# Fitting an antibody to a DUF3024 domain-containing protein

The surface this antibody covers on its target, a DUF3024 domain-containing protein, consists of a strand and the loop that follows it, flanked by a helix and a stretch near the N-terminus. The binder is an Fv, a pair of heavy and light variable domains.

Target sequence: MAPWVYDPQSGGVKIPPRIFDEICKKAEIFASSRAWYPKTQLKLRFKSQFCYVDTFEEGDLRLMPLCRLRHFNQERWSFAVFTYGNERYEPCWFPDGKSEGTLEAALEVCEQFIV

Starting design: VH: EVQLQESGPSLVKPSQTLSLTCSVTGDSITSYLWSWIRKFPGNKLEYMGYIFSEDFADYHPSLKSRISITRDTSKNQYYLQLNSVTTEDTATYYCARGGFDYWGQGTSVTVSS VL: DIVLTQSPATLSVTPGDSVSLSCRASQSVSRYLHWYQQKSHESPRLLIKYGSELESGIPSRFSGSGSGTDFTLSINSVETEDFGMYFCQQASPFLSTFGGGTKLEIK

In silico complex, binder last:
């Protein structure tokens, strides 16, 4: 029997509703510093351990999936990028190959996929 | 300190399966993606593929029909299997951490009858 | 599939010269381009990550520039230990690829 090993690509911890606003603020602060902002903006949705991040353009009601963030705590996230060719969220890594990192670091990788 | 060490046969016959092990110390293999890379006799490097979780690995398109990369988190090891080898698979094989800051020493594999 | 084209294939120089090595990608890789040195019988050694970030422990005579499709590795005042192969690698979030390499050799 193999010993239990923590794996950032599985499981996660339900995001407490009391921190939703803080997570949204972190995402807005990140976005406000980027060249694509404000023409493209982020919209967050929460479901259990996941925060889904969609993009939209000013004046457009259509939401475009960007990524899904998996919560372990406020400083530890893993993520998946929505791929339009396969129409699914596929696991992704941080720039140094790490499986987990901060919310802002995940968004920095994901922004290259903004359409 | 992170260390990677390749192990496996140095000689494999054509049409057989090449199996290599990368043993990792100083880090947990669940903390990064892990890669296999090979260098051909002409000094060309080929990124063969990676493993990121038990359910997610991806491979160079030219190898996809005959390659498998797997891991065993309890042993802190990951593996390369390359089926149906030919003499064109003769190379030095490296394992590497996803940030490519740590590489194994490499293991030379010759495919010949 | 992202093809990386390195030029020149071979660069012959005298120690003390300054040189630039080119890596061109078939499509944009943003800043996700790394540079490696590989000497005979050694594993590749990471020099520059993300186009321009110098890896810890690498001499400051090495530098990287570029983004998108055109990247340059520069060596200011080549030293005798710098001779060997140099590779670029794109490390975007998908499948990575390597360039064909540039051999830096003594004139």
């Amino acid at each position: 029997m193999a010993p239990w090993v923590y794996d950032p690509q599985s499981g996660g911890v339900k995001i407490p509703p009391r921190i939703f606003d803080e997570i949204c603020k972190k995402a807005e602060i990140f976005a406000s510093s980027r060249a694509w902002y404000p023409k493209t903006q982020l919209k967050l949705r929460f479901k259990s351990q996941f925060c889904y991040v969609d993009t939209f353009e000013e004046g457009d009601l259509r939401l475009m999936p960007l990524c899904r963030l998996r919560h372990f705590n406020q400083e530890r996230w893993s993520f998946a990028v929505f791929t339009y060719g396969n129409e699914r969220y596929e696991p992704c890594w941080f720039p140094d190959g790490k499986s987990e990192g901060t919310l802002e670091a995940a968004l920095e990788v994901c922004e290259q996929f903004i359409v | 300190e992170v260390q990677l060490q390749e192990s496996g046969p140095s000689l494999v016959k054509p049409s057989q399966t090449l199996s290599l092990t990368c043993s990792v110390t100083g880090d947990s293999i669940t903390s990064y993606l892990w890669s296999w890379i090979r260098k051909f006799p002409g000094n060309k490097l080929e990124y063969m593929g990676y493993i990121f979780s038990e359910d997610f690995a991806d491979y160079h398109p030219s190898l996809k029909s005959r390659i498998s990369i797997t891991r065993d988190t309890s042993k802190n090891q990951y593996y390369l299997q390359l089926n149906s080898v030919t003499t064109e698979d003769t190379a030095t094989y490296y394992c590497a951490r996803g940030g490519f800051d740590y590489w194994g020493q490499g293991t030379s594999v010759t495919v010949s009858s | 599939d992202i093809v990386l084209t390195q030029s020149p294939a071979t660069l012959s120089v005298t120690p003390g010269d300054s040189v630039s090595l080119s890596c061109r990608a078939s499509q944009s890789v943003s800043r996700y381009l790394h540079w490696y040195q590989q000497k005979s019988h050694e594993s590749p050694r990471l020099l520059i990550k993300y186009g321009s970030e110098l890896e810890s422990g690498i001499p400051s005579r090495f530098s990287g520039s570029g983004s998108g499709t055109d990247f340059t590795l520069s060596i200011n005042s080549v030293e005798t230990e710098d001779f060997g192969m140099y590779f670029c690698q794109q490390a975007s979030p998908f499948l990575s690829t390597f360039g064909g390499g540039t051999k830096l050799e003594i004139k």

All structures and changes in binding described here are computed, and none has been checked by experiment. Binder residues carry H: for heavy or L: for light and are numbered sequentially along each chain; target residues have no prefix. Each trial modifies the current lead, initially the starting design, and its mutations are kept only if they improve on it.

## Around the target's central loop

What does H:L33P do in CDR-H1? Predicted affinity decreases. Leucine rests against W93 and forms a backbone hydrogen bond with G97. Proline still touches W93 but loses that bond, a likely cost of having no amide hydrogen to donate.

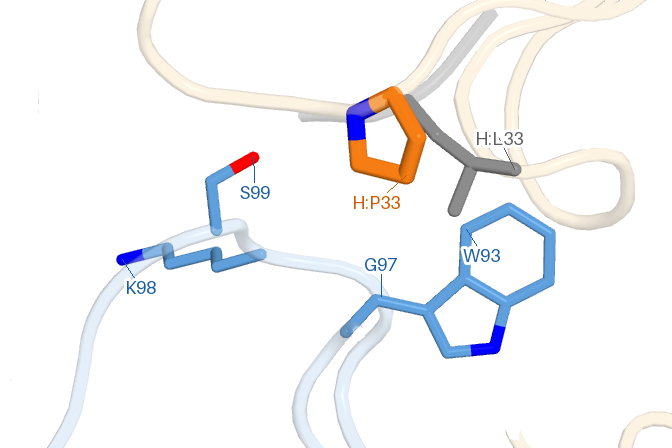
H:L33P near W93 and G97, with the old side chain gray, the new one orange and target residues blue. These views use one predicted model apiece and draw its polar contacts as dashes; some don't hold up in repeat predictions, and the text doesn't count them.

How does L:S92P fare in CDR-L3? It lowers predicted affinity. Serine only grazes W93, and the variant cannot be placed reliably on the target. Proline may restrict the loop's shape, but the contacts do not establish a cause.

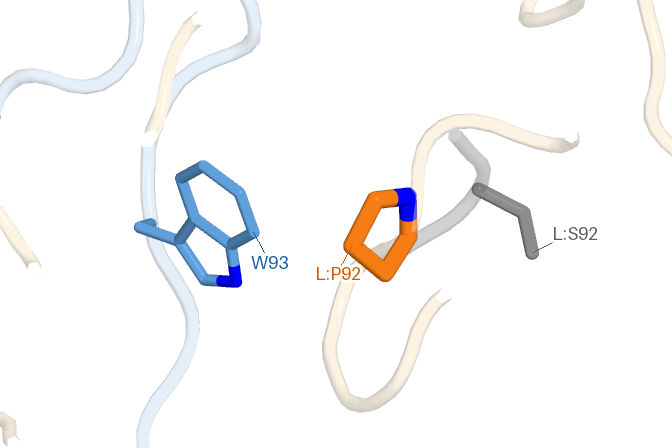
L:S92P beside the target's W93.

Does removing a hydroxyl from CDR-L1 with L:Y32F matter? Predicted affinity is about unchanged. Tyrosine lies against Q112, while phenylalanine also reaches P95, E108 and V109. Hydrogen bonds from H:T30 and H:S31 disappear, perhaps offsetting the extra packing.

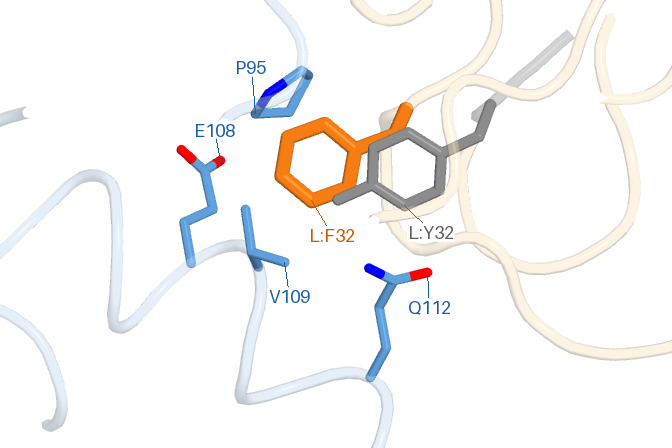
L:Y32F with P95, E108, V109 and Q112.

What about adding a hydroxyl to CDR-H2 with H:F52Y? Here predicted affinity decreases. Phenylalanine nestles among Q9, P91, C92, W93 and S99. That site may not accommodate a polar tip, although the tyrosine variant's placement is too uncertain to tell.

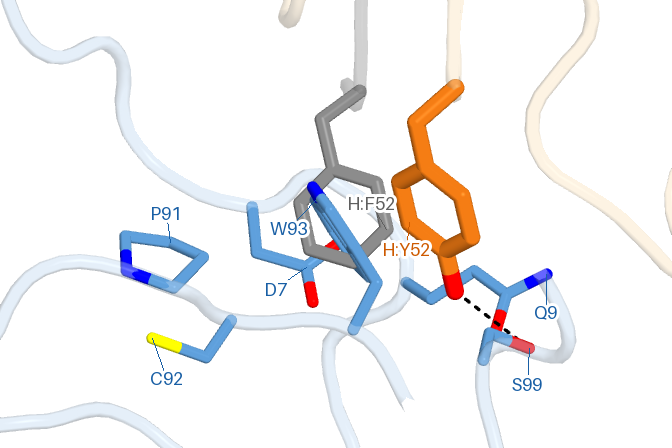
H:F52Y among Q9, P91, C92, W93 and S99.

## The N-terminal edge and the neighboring strands

What follows from placing a ring in CDR-H1 with H:T30Y? Predicted affinity decreases sharply. Threonine touches D7, hydrogen-bonds to the Y6 backbone and uses its own backbone to bond with S99. No dependable binding arrangement emerges for tyrosine, which may be too bulky here.

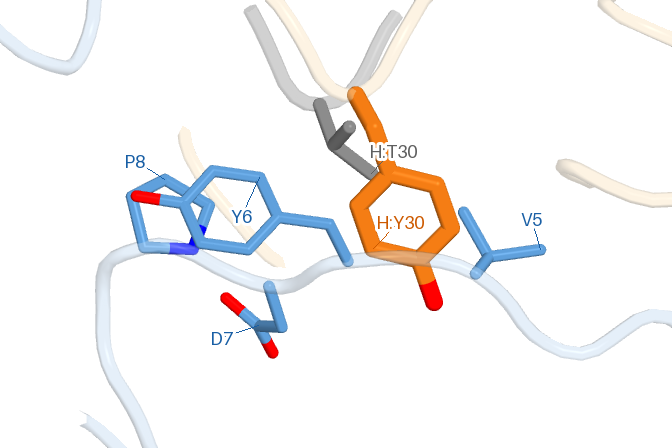
H:T30Y beside V5, Y6, D7 and P8.

How do H:F52T, L:R31K and L:F94W act together? Predicted affinity stays roughly level. The binder shifts, and threonine retains only W93 of the phenylalanine's partners. Lysine preserves the CDR-L1 salt bridge to E108. In CDR-L3, tryptophan replaces glancing contacts with packing against T83, C92 and F113 and a hydrogen bond to the P91 backbone. Gains may balance losses, but the trial cannot separate them.

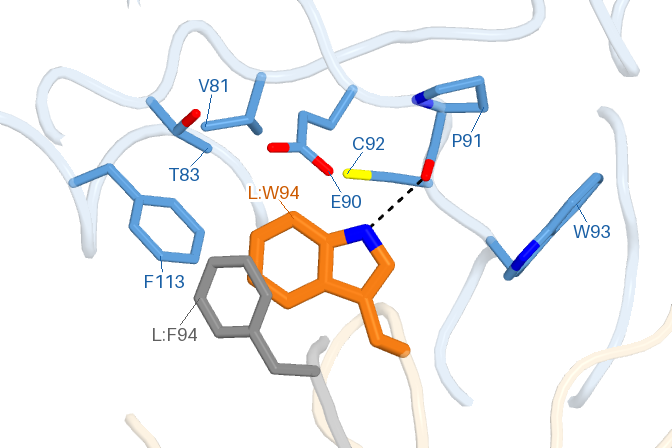
L:F94W with T83, P91, C92, W93 and F113.

What does a smaller ring do, as in H:T30H? There is a large decrease in predicted affinity. The model cannot settle how this variant binds, so nothing clearly replaces threonine's contacts with Y6, D7 and S99. Even histidine may demand too much room.

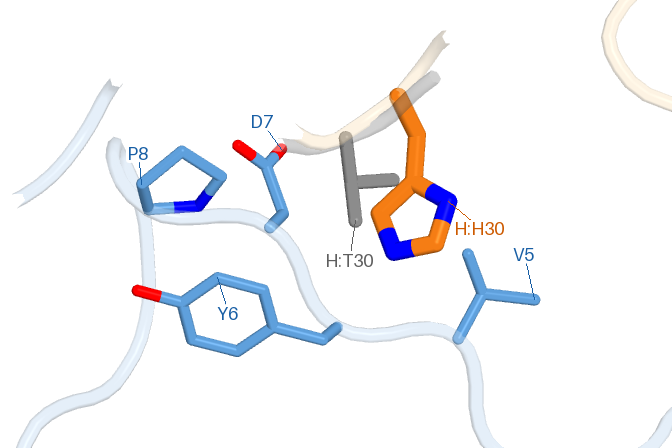
H:T30H beside V5, Y6, D7 and P8.

## Across the heavy-chain loops

What happens when H:G99V adds a side chain to CDR-H3? Predicted affinity increases, and this variant becomes the current lead. Glycine's backbone hydrogen bond with D96 gives way to valine packing against that residue, while H:Y32 loses its D96 contact. The added nonpolar surface plausibly fits the target loop more closely.

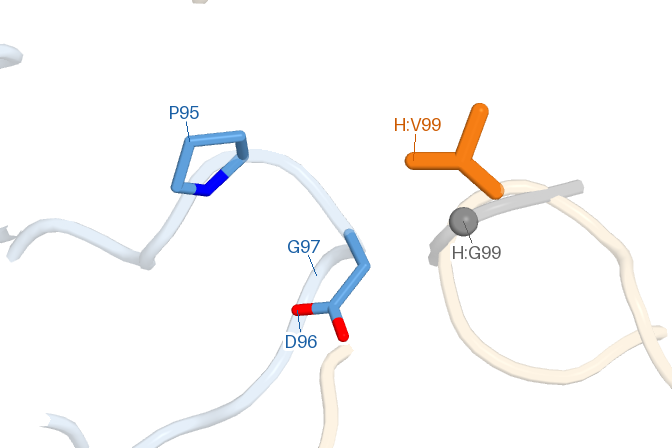
H:G99V next to P95, D96 and G97.

How does CDR-H2 respond to H:F52L, H:E54D and H:F56Y combined? Predicted affinity decreases. In a shifted complex, leucine merely brushes the site phenylalanine filled. Aspartate hydrogen-bonds to Q9, where glutamate sat near D7, and tyrosine trades E90 and W93 for P8 and Q9 while keeping P91. H:T30 also loses its contacts. Poorer packing at H:52 is a plausible contributor, though this trial does not isolate it.

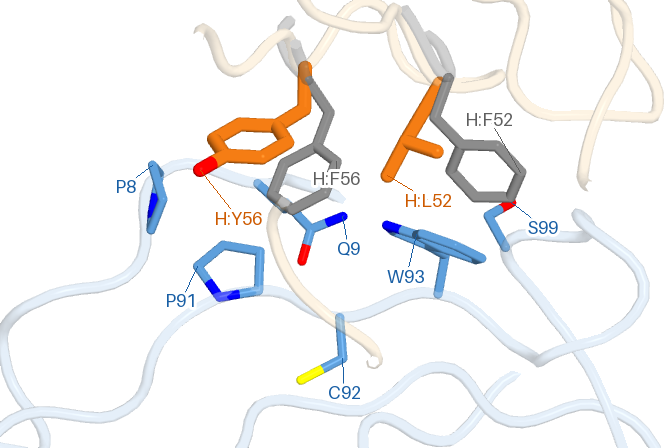
H:F52L and H:F56Y near P8, Q9, P91 and W93, with the old binder overlaid on the new pose.

Does H:T30Y behave differently with H:V99 present? Predicted affinity again decreases, though less steeply. Tyrosine now lies along V5, Y6, D7 and P8 and keeps the backbone bond to S99. However, the hydrogen bond to Y6 goes, as does the salt bridge from framework residue H:R71 to D7. The ring seems to disturb more than it adds.

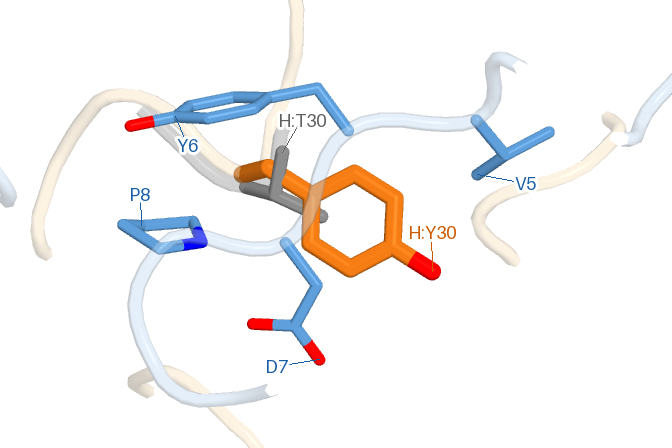
H:T30Y with the target stretch from V5 to P8.

What comes of removing a CDR-H2 side chain with H:E54G? Predicted affinity increases, so the mutation joins the current lead. Glutamate holds a negative charge near the likewise negative D7. Glycine instead hydrogen-bonds to D7 through its backbone, and neighboring H:S53 gains bonds to D7 and the Q9 backbone. Relief of repulsion and a closer fit probably both help.

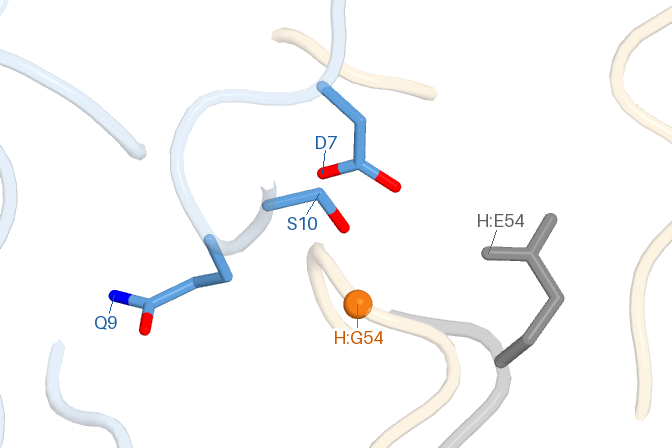
H:E54G near D7, Q9 and S10, with the old binder overlaid on the new pose.

What do H:S28V and H:Y32E in CDR-H1 do alongside H:G98R in CDR-H3? They decrease predicted affinity greatly. In the current lead, H:S28 has no steady partner, H:Y32 covers D96, G97 and K98, and H:G98 skims D96 and G97. The variant's structure is uncertain. Losing the ring or crowding the loop could be responsible, but no single mutation can be blamed.

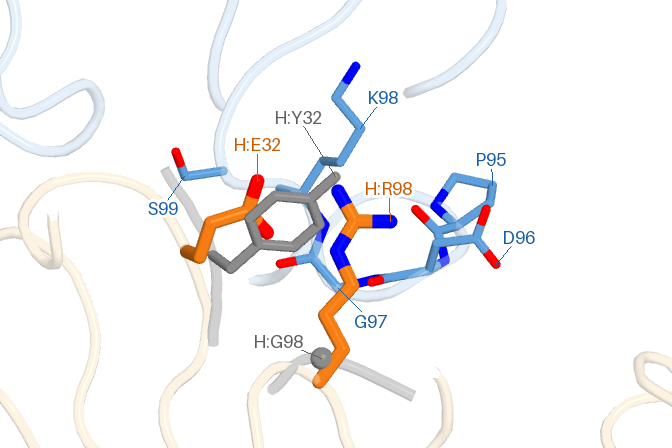
H:Y32E and H:G98R near D96, G97 and K98, with the variant overlaid on the earlier design's pose.

## CDR-H2 and its surroundings

Does reversing a CDR-H2 charge with H:D58R make a difference? Predicted affinity hardly moves, and the current lead stands. Aspartate has no stable target contact, whereas arginine forms a salt bridge with E90. Meanwhile, L:Y32 loses a hydrogen bond to Q112. That loss, or the cost of drawing charges away from water, may cancel the gain.

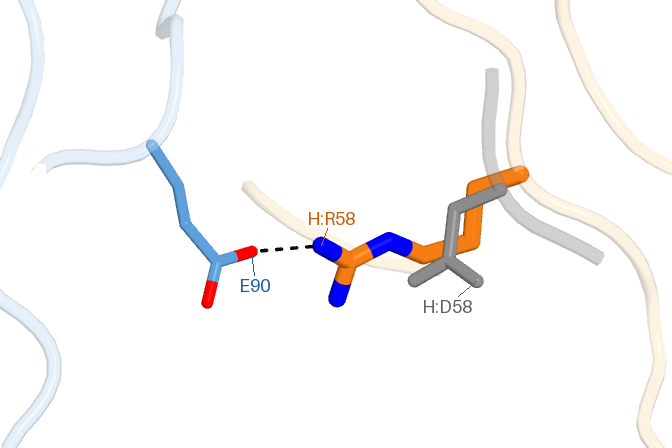
H:D58R with the target's E90.

What is the joint effect of H:S53D, H:G98S and L:S96F? Predicted affinity increases, and all three enter the current lead. Aspartate exchanges serine's bonds to D7 and the Q9 backbone for a new hydrogen bond to Q9, and sits against Q9 and S99. H:S98, like glycine, only skims the target. In CDR-L3, phenylalanine reaches W93 where serine had no steady contact. The gain belongs to the combination and comes despite lost hydrogen bonds from H:T30 and H:S31.

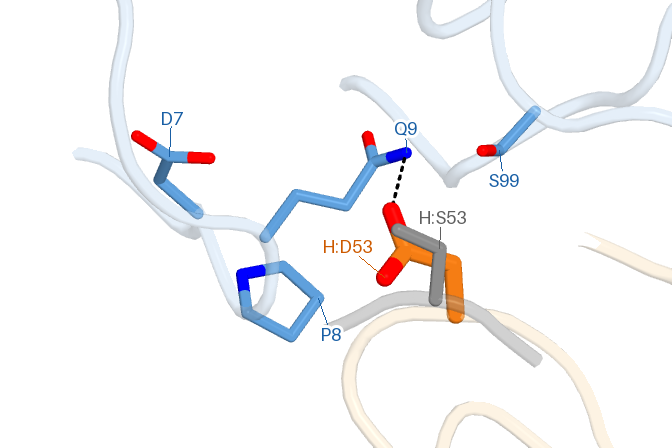
H:S53D near D7, P8, Q9 and S99.

How does exchanging a CDR-H2 ring for an acid, H:F56D, turn out? Predicted affinity decreases steeply. Phenylalanine leans on Y6, E90 and P91. Aspartate would be expected to surrender that packing and repel E90, though there is no reliable model of this complex.

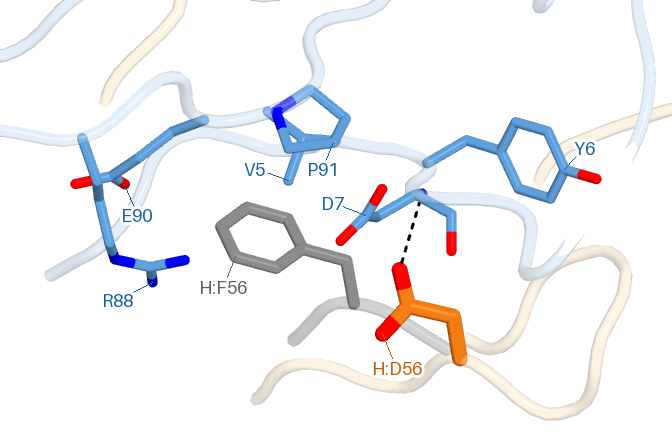
H:F56D with Y6, R88, E90 and P91.

What if H:D53S restores the original serine? The decrease in predicted affinity is large. The binder shifts, and serine keeps none of aspartate's contacts with Q9 and S99. H:F56 also leaves Y6, H:V99 leaves D96, and L:S92 loses a hydrogen bond to Q112. This single reversal suggests that aspartate helps position the binder once H:S98 and L:F96 are present, although serine made contacts in earlier leads.

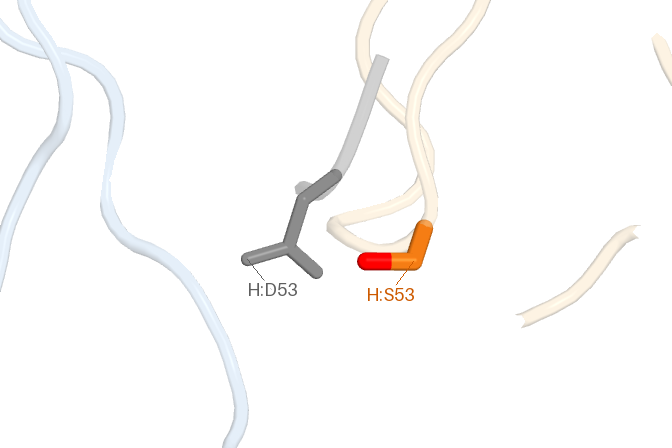
H:D53S with the old binder overlaid on the new pose and no target residue close enough to draw.

What does H:F52L do on its own? It sharply decreases predicted affinity. Phenylalanine presses against P91, C92, W93 and S99, which leucine only brushes, and H:D53 loses its original Q9 hydrogen bond and comes near the like-charged E100. Both side chains are hydrophobic, so the ring's size and flat shape appear to matter.

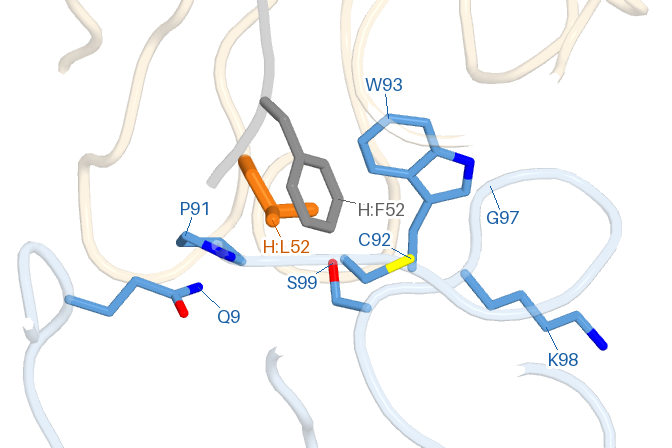
H:F52L among Q9, P91, C92, W93 and S99.

## What the target surface favors

The best design overall carries H:S53D, H:E54G, H:G98S, H:G99V and L:S96F. Its predicted affinity is far higher than the starting design's, and its interface is modelled with confidence.

Final design: VH: EVQLQESGPSLVKPSQTLSLTCSVTGDSITSYLWSWIRKFPGNKLEYMGYIFDGDFADYHPSLKSRISITRDTSKNQYYLQLNSVTTEDTATYYCARSVFDYWGQGTSVTVSS VL: DIVLTQSPATLSVTPGDSVSLSCRASQSVSRYLHWYQQKSHESPRLLIKYGSELESGIPSRFSGSGSGTDFTLSINSVETEDFGMYFCQQASPFLFTFGGGTKLEIK

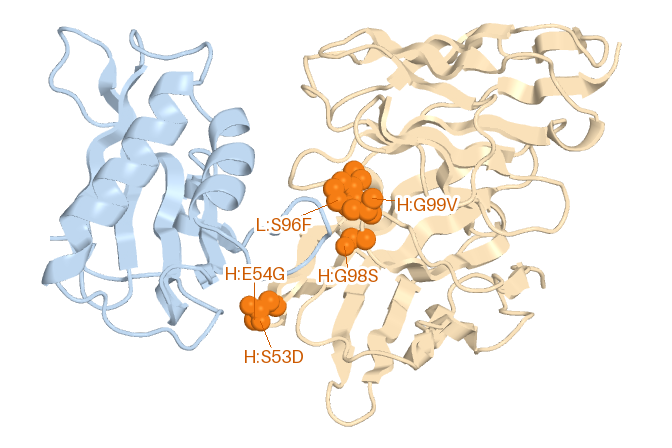
The whole final complex, with the target pale blue, the binder pale orange and side chains that differ from the start as orange spheres.

The predictions favor hydrophobic and aromatic packing around W93, supplied by H:L33, H:Y50, H:F52, L:P93, L:F94 and L:F96. Phenylalanine is the preferred residue at H:52, where threonine breaks even only alongside light-chain mutations, and at H:56, against Y6, E90 and P91.

Along the central loop, they favor valine at H:99 against D96 and a backbone at H:33 that can hydrogen-bond to G97. Near the N-terminus, the placement of charge matters: aspartate at H:53 suits Q9 in the final design, while glycine is preferred to glutamate next door at H:54, close to D7.

The predictions argue against rings at H:30, proline at H:33 or L:92, leucine or tyrosine at H:52, and aspartate at H:56. An added contact or salt bridge does not by itself raise predicted affinity, so each needs weighing against what the rest of the interface gives up.